Q: The target is an HNH endonuclease from Enterococcus faecalis: MKKKKNNPYKIIGDMVIMETFKNDIFIFDREDLELVLESTWCRNKSGGYLVSRREGKIVRLHRLLINAPKGYVVDHINGDILDNRKANLRIVSQKENSRNARLRKNNTTGYPGVSQKPNKRYRARIMVNRQEIALGTFDTFEEAKEARINAENKYFGAFAPHKGNLRYL

The starting binder is: QEFLKQFKKRKFSKEAREALKKLLEKIEKGKLNKKELLDLSFEVVEKVKDKEEFISFIGVILRAQPSVLEFMQEVYDDYKKNQ

Here is the predicted structure of the unmutated complex.
């Protein structure tokens, strides 16, 4: 049995209501249908995210739809992980383990992606797709913070973490 | 169970919430035929005030009774008619 069926779906207004083969119902924007149909979707565990295997890798639907950089968390604004309309999605923070978070807290600034060097200058950086991008070294904390905010805007746009609010596309 | 969590935390006007509660109670107590499901679904969507409440209804009802998907176009058309 080689051929796989697409997930069954209905187009309802500007959205699609789609079903896993275990009858979990999920929704997303109609404009994303062609992208979603490139593979098949299921939940990765009981109560889990919608996932698919693409080119040998596990892809999460919500992250695919907003093109989330690696290392960042995508949040469902209304708390329903089966509602994957872009209006319900936001990038909220860079994911960190507890040990690394403690070390960064001890680095004196406490602001993500901004650290103070031994020479008292400030380094700004941002992680995009698991790749660190250096934003520069600055004489003041505020200059480094501004560089970080500008980079968040450049790479994340309406979903930028520092905005912290809903964006409707 | 999951539909009850969604029912509790999703946004609804008082009238829409009361109509949806009635529908969910009937779903839990017994088998509803398609006509009964459709009619009660119309009662809910005629009371929702905006798109977000309609999406809230979808999030609740399709978890509680997936067969509503079979006539979701009719439910959506009724919702649109009242906009």
């Amino acid at each position: 049995m080689k051929k796989k069926k697409n997930n069954p779906y209905k187009i309802i207004g500007d959205m699609v209501i789609m079903e896993t083969f275990k009858n979990d119902i999920f929704i997303f924007d109609r404009e994303d249908l062609e992208l979603v149909l490139e593979s098949t979707w299921c939940r990765n565990k009981s109560g889990g995210y919608l996932v698919s295997r693409r080119e040998g890798k596990i892809v999460r639907l919500h992250r695919l739809l907003i093109n989330a950089p690696k290392g960042y968390v995508v949040d469902h604004i209304n708390g329903d992980i089966l509602d994957n309309r872009k209006a319900n999605l936001r990038i909220v923070s860079q994911k960190e383990n507890s040990r690394n978070a403690r070390l960064r807290k001890n680095n004196t600034t406490g602001y993500p992606g901004v650290s103070q060097k031994p020479n008292k200058r400030y380094r700004a950086r941002i992680m995009v797709n698991r790749q660190e991008i250096a934003l520069g070294t600055f004489d003041t904390f505020e200059e480094a913070k501004e560089a970080r905010i500008n980079a968040e805007n450049k790479y994340f746009g309406a979903f930028a973490p520092h905005k912290g609010n809903l964006r409707y596309l | 169970q999951e539909f009850l969590k969604q029912f509790k935390k999703r946004k609804f006007s008082k009238e829409a919430r009361e109509a949806l509660k009635k529908l969910l109670e009937k779903i839990e107590k017994g088998k509803l035929n398609k006509k009964e499901l459709l009619d009660l679904s119309f009662e809910v969507v005629e009371k929702v005030k905006d798109k977000e409440e309609f999406i809230s209804f979808i999030g609740v009802i399709l978890r509680a009774q997936p067969s509503v998907l079979e006539f979701m176009q009719e439910v959506y058309d009724d919702y649109k008619k009242n906009q």

A: All structures and binding outcomes here are computational predictions, and none has been measured.

Q: If K to R at position 9 and G to L at 59 are the only differences from the starting binder, does predicted binding stay the same?

A: No, it increases, making this candidate the parent sequence. In helix 4, G59 has no steady contact, whereas L59 rests against target I27 and D83. Position 9, in helix 1, only grazes target G79 either way. The added hydrophobic surface is the likelier cause, though the edits come together and the binder shifts.

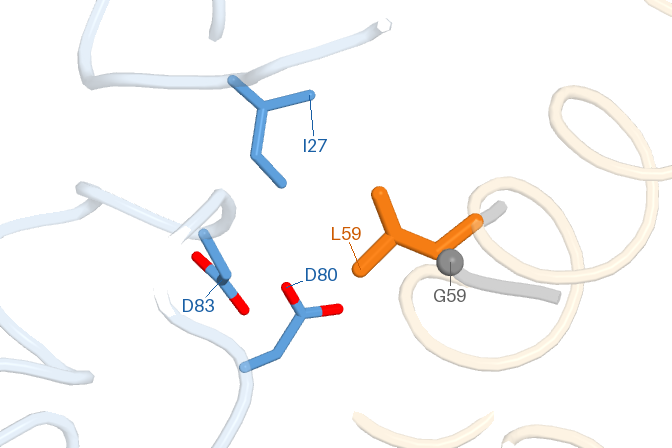
G to L at 59 beside target I27, D80 and D83, with the old side chain gray, the new orange and the target blue. Here and below, any dashes link polar atoms that lie close in one sampled model; the discussion ignores those that don't recur across predictions.

Q: I need a binder at least as good as the parent sequence. Does I to A at 55, I to V at 58 and R to K at 63 clear that bar?

A: Yes, it is predicted to surpass it, and becomes the parent sequence. Along helix 4, A55 gives up target M15 but keeps R85, while V58 settles against target M15 and I17, which I58 only brushes. Position 63 trades a salt bridge with target D80 for one with D24. Smaller side chains may let the helix seat better.

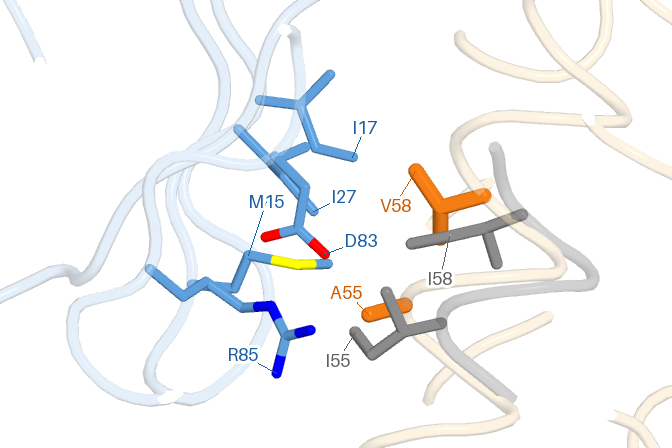
I to A at 55 and I to V at 58, with target M15, I17, I27, D83 and R85.

Q: How would R to Q at 10, A to M at 55 and L to W at 59 change the interaction?

A: They are predicted to weaken it greatly. The binder's loop residue R10 forms salt bridges with target D80 and D83, which neutral glutamine cannot. M55 and W59 touch more of the target, but the binder moves and its V58 leaves target I17. The extra bulk may disturb the fit.

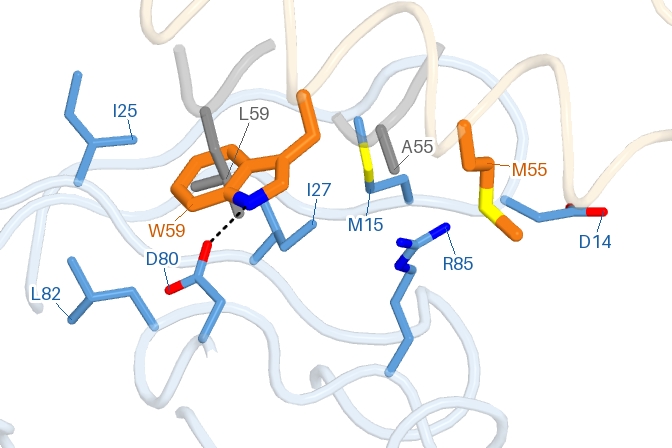
L to W at 59 and A to M at 55, with target D14, M15, I25, I27, D80, L82 and R85.

Q: True or false: R to I at 10 with L to A at 62 strengthens binding.

A: False; predicted binding gets much weaker. Isoleucine at 10 loses the salt bridges and finds no stable partner. In helix 4, L62 covers target I17 and I25, while alanine reaches only I25, probably leaving this hydrophobic patch underfilled.

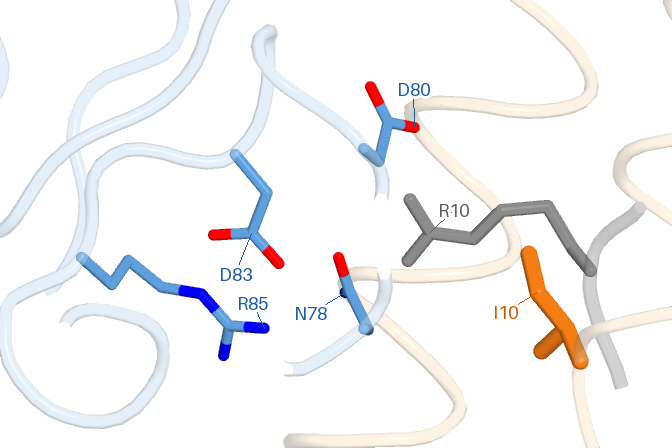
R to I at 10, with target N78, D80, D83 and R85.

Q: Verdict on R to L at 10, K to N at 51 and L to I at 59?

A: Strongly detrimental, by prediction. L10 lies against target N78 instead of pairing with the aspartates, and N51 in helix 4 loses the salt bridge to target D14. I59 keeps target I27 and D83 but misses I25 and L82, which leucine reaches in the parent sequence. Both charge pairing and packing may suffer.

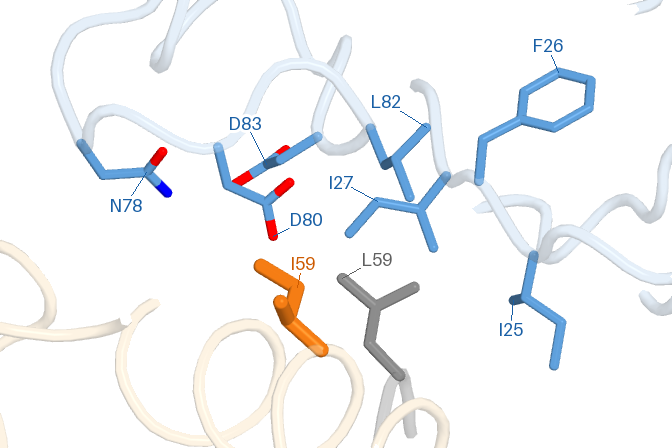
L to I at 59, with target I25, F26, I27, N78, D80, L82 and D83.

Q: Would you expect L to N at 62, K to M at 63 and Y to L at 76 to help the binder engage?

A: No, they should hinder it severely. No reliable complex emerges, so the new contacts are unknown. The edits make the partner of target I17 and I25 polar, remove the charge facing target D24, and take away the helix 5 ring lying over target I12 and G13.

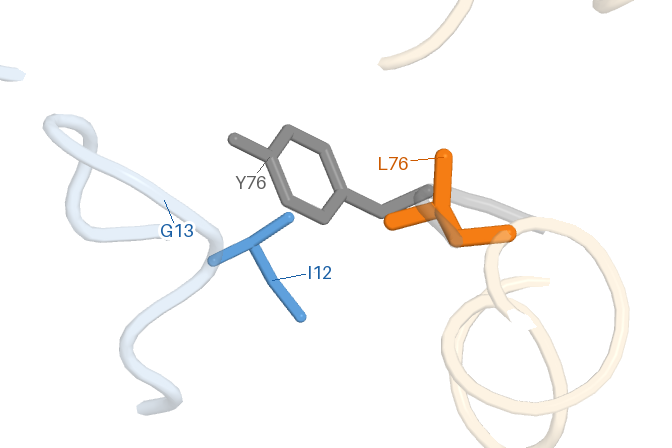
Y to L at 76, overlaid on the parent sequence's pose, with target I12 and G13.

Q: With only R to L at 9, V to I at 58 and L to F at 62, does binding stay the same?

A: No, it is predicted to drop sharply. L9 loses its light touch on the target, I58 keeps target I17 but not M15, and F62 still meets I17 and I25. The larger side chains may crowd this patch, since the binder shifts and its R10 salt bridges break.

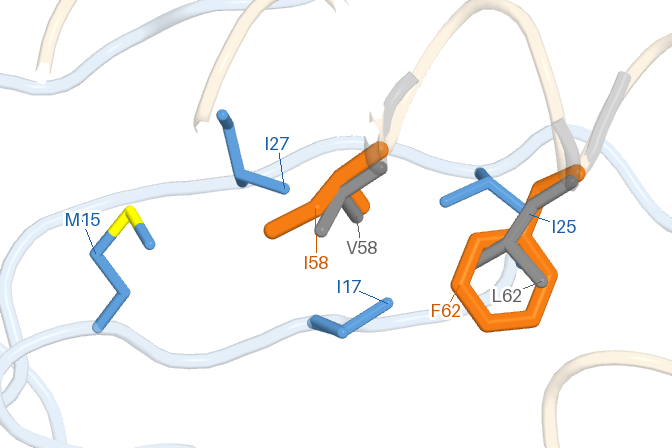
V to I at 58 and L to F at 62, with target M15, I17, I25 and I27.

Q: Does Q to E at 6, R to K at 9 and D to K at 78 at least match the parent sequence?

A: No, it falls short in the prediction. Q6 in helix 1 hydrogen-bonds to target D80, whereas glutamate sets a negative charge beside it, a plausible repulsion. K9 just skims target G79, and position 78 in helix 5 has no steady contact before or after.

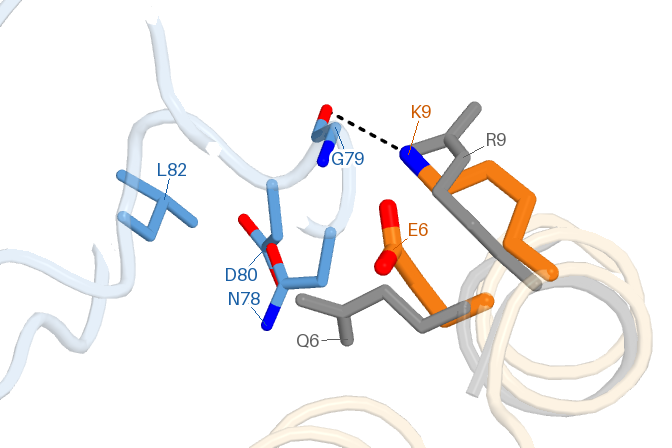
Q to E at 6 and R to K at 9, with target N78, G79, D80 and L82.

Q: What would E to F at 52, L to I at 62 and Y to E at 76 do to the interaction?

A: They would weaken it considerably, as modelled. F52 in helix 4 leans on target R85 but cannot form glutamate's salt bridge. I62 retains target I17 and I25, while E76 loses G13 and puts a charge against nonpolar I12. The binder also shifts, so the cause may be shared.

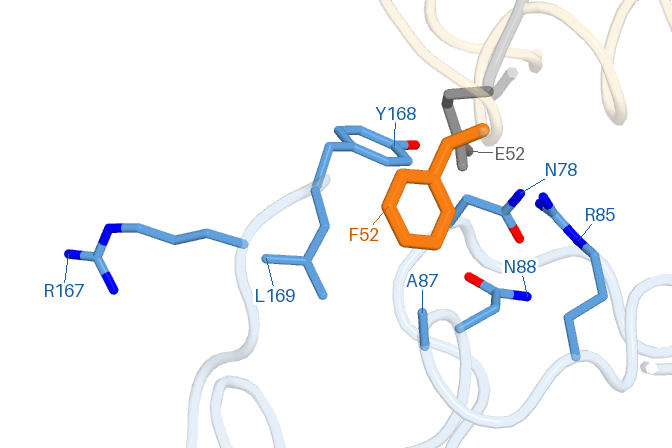
E to F at 52, with target N78, R85, A87, N88, R167, Y168 and L169.

Q: True or false: R to V at 10, K to Q at 51 and L to P at 59 improve binding.

A: False; predicted binding is far weaker, with no trustworthy placement of the binder. The charges that pair with target D80, D83 and D14 are gone, and proline may distort helix 4 where leucine meets target I25 and I27.

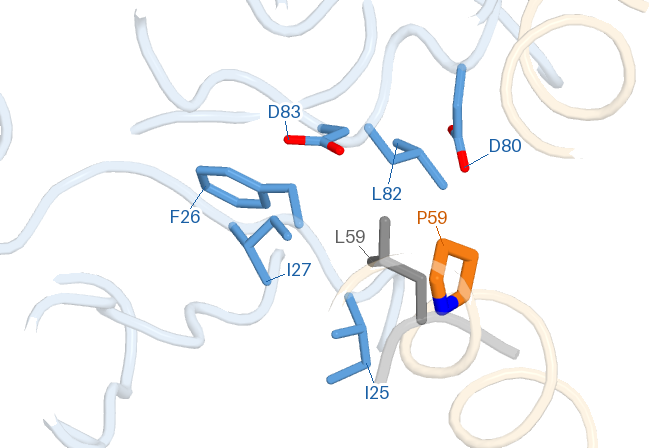
L to P at 59, overlaid on the parent sequence's pose, with target I25, F26, I27, D80, L82 and D83.

Q: Your verdict on R to Q at 9 and Q to N at 73?

A: Detrimental, the prediction says. Q9 loses arginine's faint contact with target N78 and G79. In helix 5, Q73 sits against target I12, which the shorter asparagine only brushes. Binder Q6 also loses its hydrogen bond, so small losses may add up.

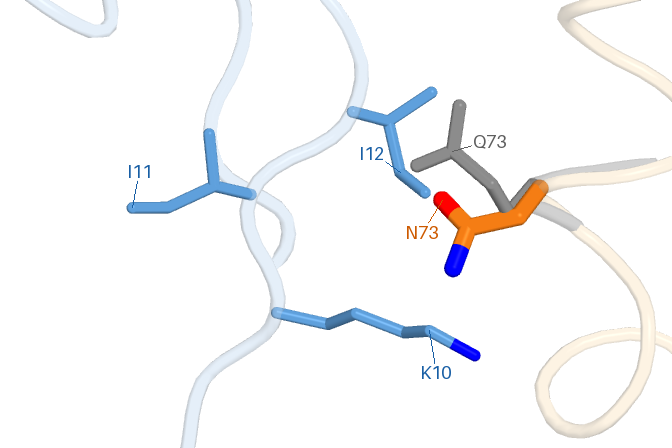
Q to N at 73, with the old binder overlaid on the new pose, beside target K10, I11 and I12.

Q: Should R to K at 10, E to K at 25 and Q to D at 73 help engagement?

A: No, predicted engagement seems about unchanged, and the parent sequence stays. Lysine at 10 holds neither of arginine's salt bridges, and position 25 in helix 2 remains without a partner. D73 trades packing on target I12 for a salt bridge with target K10, which may offset the loss as the binder shifts.

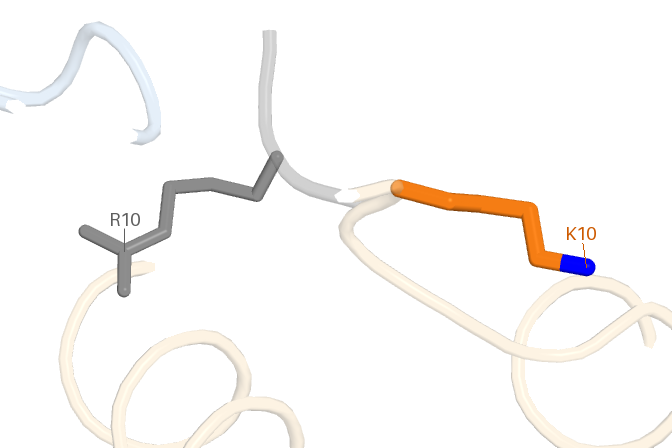
R to K at 10, with the old binder overlaid on the new pose and no target residue near enough to draw.

Q: If K to L at 51 and Y to N at 76 are the only edits, is binding preserved?

A: No, it is predicted to fall steeply, and the complex has no dependable arrangement. Leucine cannot replace lysine's salt bridge to target D14, and small, polar asparagine probably covers target I12 and G13 less well than tyrosine.

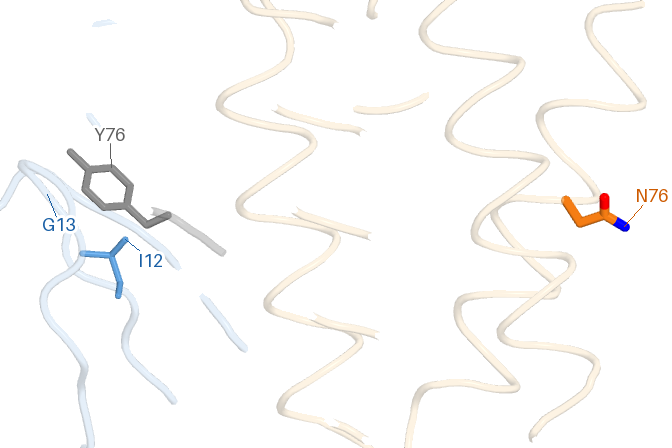
Y to N at 76, overlaid on the parent sequence's pose, with target I12 and G13.

Q: Is a candidate with R to E at 9, L to E at 59 and M to R at 72 at least as good as the parent sequence?

A: No, it is predicted to fall far short, with no credible docking. Charges replace L59, which faces target I25, I27 and L82, and helix 5's M72, which faces target I12. Burying them is probably costly, and both glutamates could be repelled by nearby target aspartates.

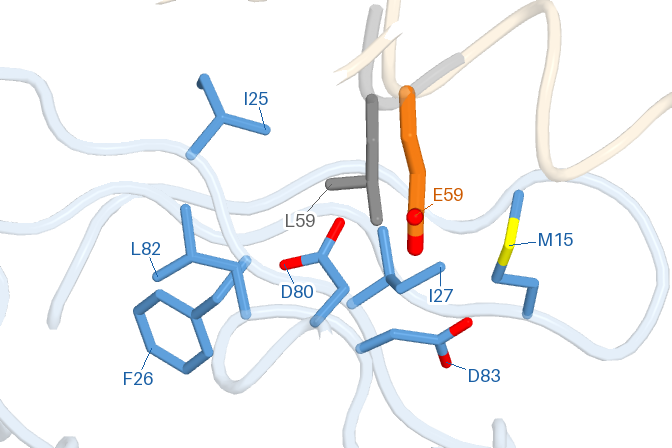
L to E at 59, overlaid on the parent sequence's pose, with target M15, I25, F26, I27, D80, L82 and D83.

Q: How would A to V at 55 and Y to W at 79 affect the interaction?

A: They are expected to weaken it. V55 adds target M15 to alanine's contact with R85, while position 79 in helix 5 has no steady contact either way. Binder F54 loses target I12 and binder Q6 loses D80, hinting that extra bulk at 55 unsettles the fit.

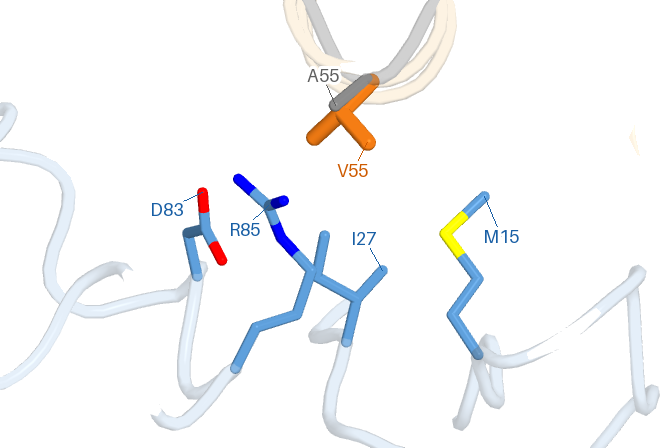
A to V at 55, with the old binder overlaid on the new pose, beside target M15, I27, D83 and R85.

Q: Which design is best overall?

A: The second candidate, carrying R9, A55, V58, L59 and K63. It is predicted to bind far better than the start, with a confidently modelled interface: QEFLKQFKRRKFSKEAREALKKLLEKIEKGKLNKKELLDLSFEVVEKVKDKEEFASFVLVILKAQPSVLEFMQEVYDDYKKNQ

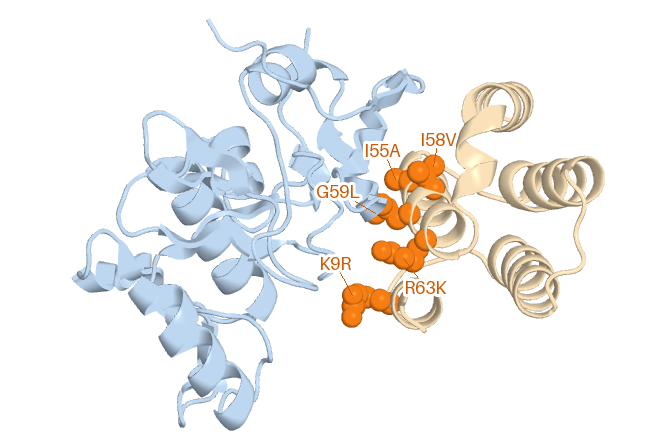
The final complex, with the target pale blue, the binder pale orange and side chains that differ from the start as orange spheres.

Q: What does this target want from a binder?

A: The predictions favor nonpolar cover for the target's strand residues I12, M15, I17, I25 and I27. Binder F54, V58, L59 and L62 supply it from helix 4, and L69, M72 and Y76 from helix 5. Moderate size seems to suit helix 4: alanine at 55, valine at 58, and leucine at 59 and 62.

Around that patch, they favor complementary polar partners: binder K51 for target D14, E52 for R85, K63 for D24, Q6 for D80, and R10 for D80 and D83. The R10 bridges may be replaceable, since a candidate with lysine at 10 and aspartate at 73 fares about as well.

They disfavor charged or polar residues in the hydrophobic core, extra bulk or proline in helix 4, an acid beside target D80, and losing the ring at 76. Every candidate combines edits, so these preferences for individual positions remain inferences.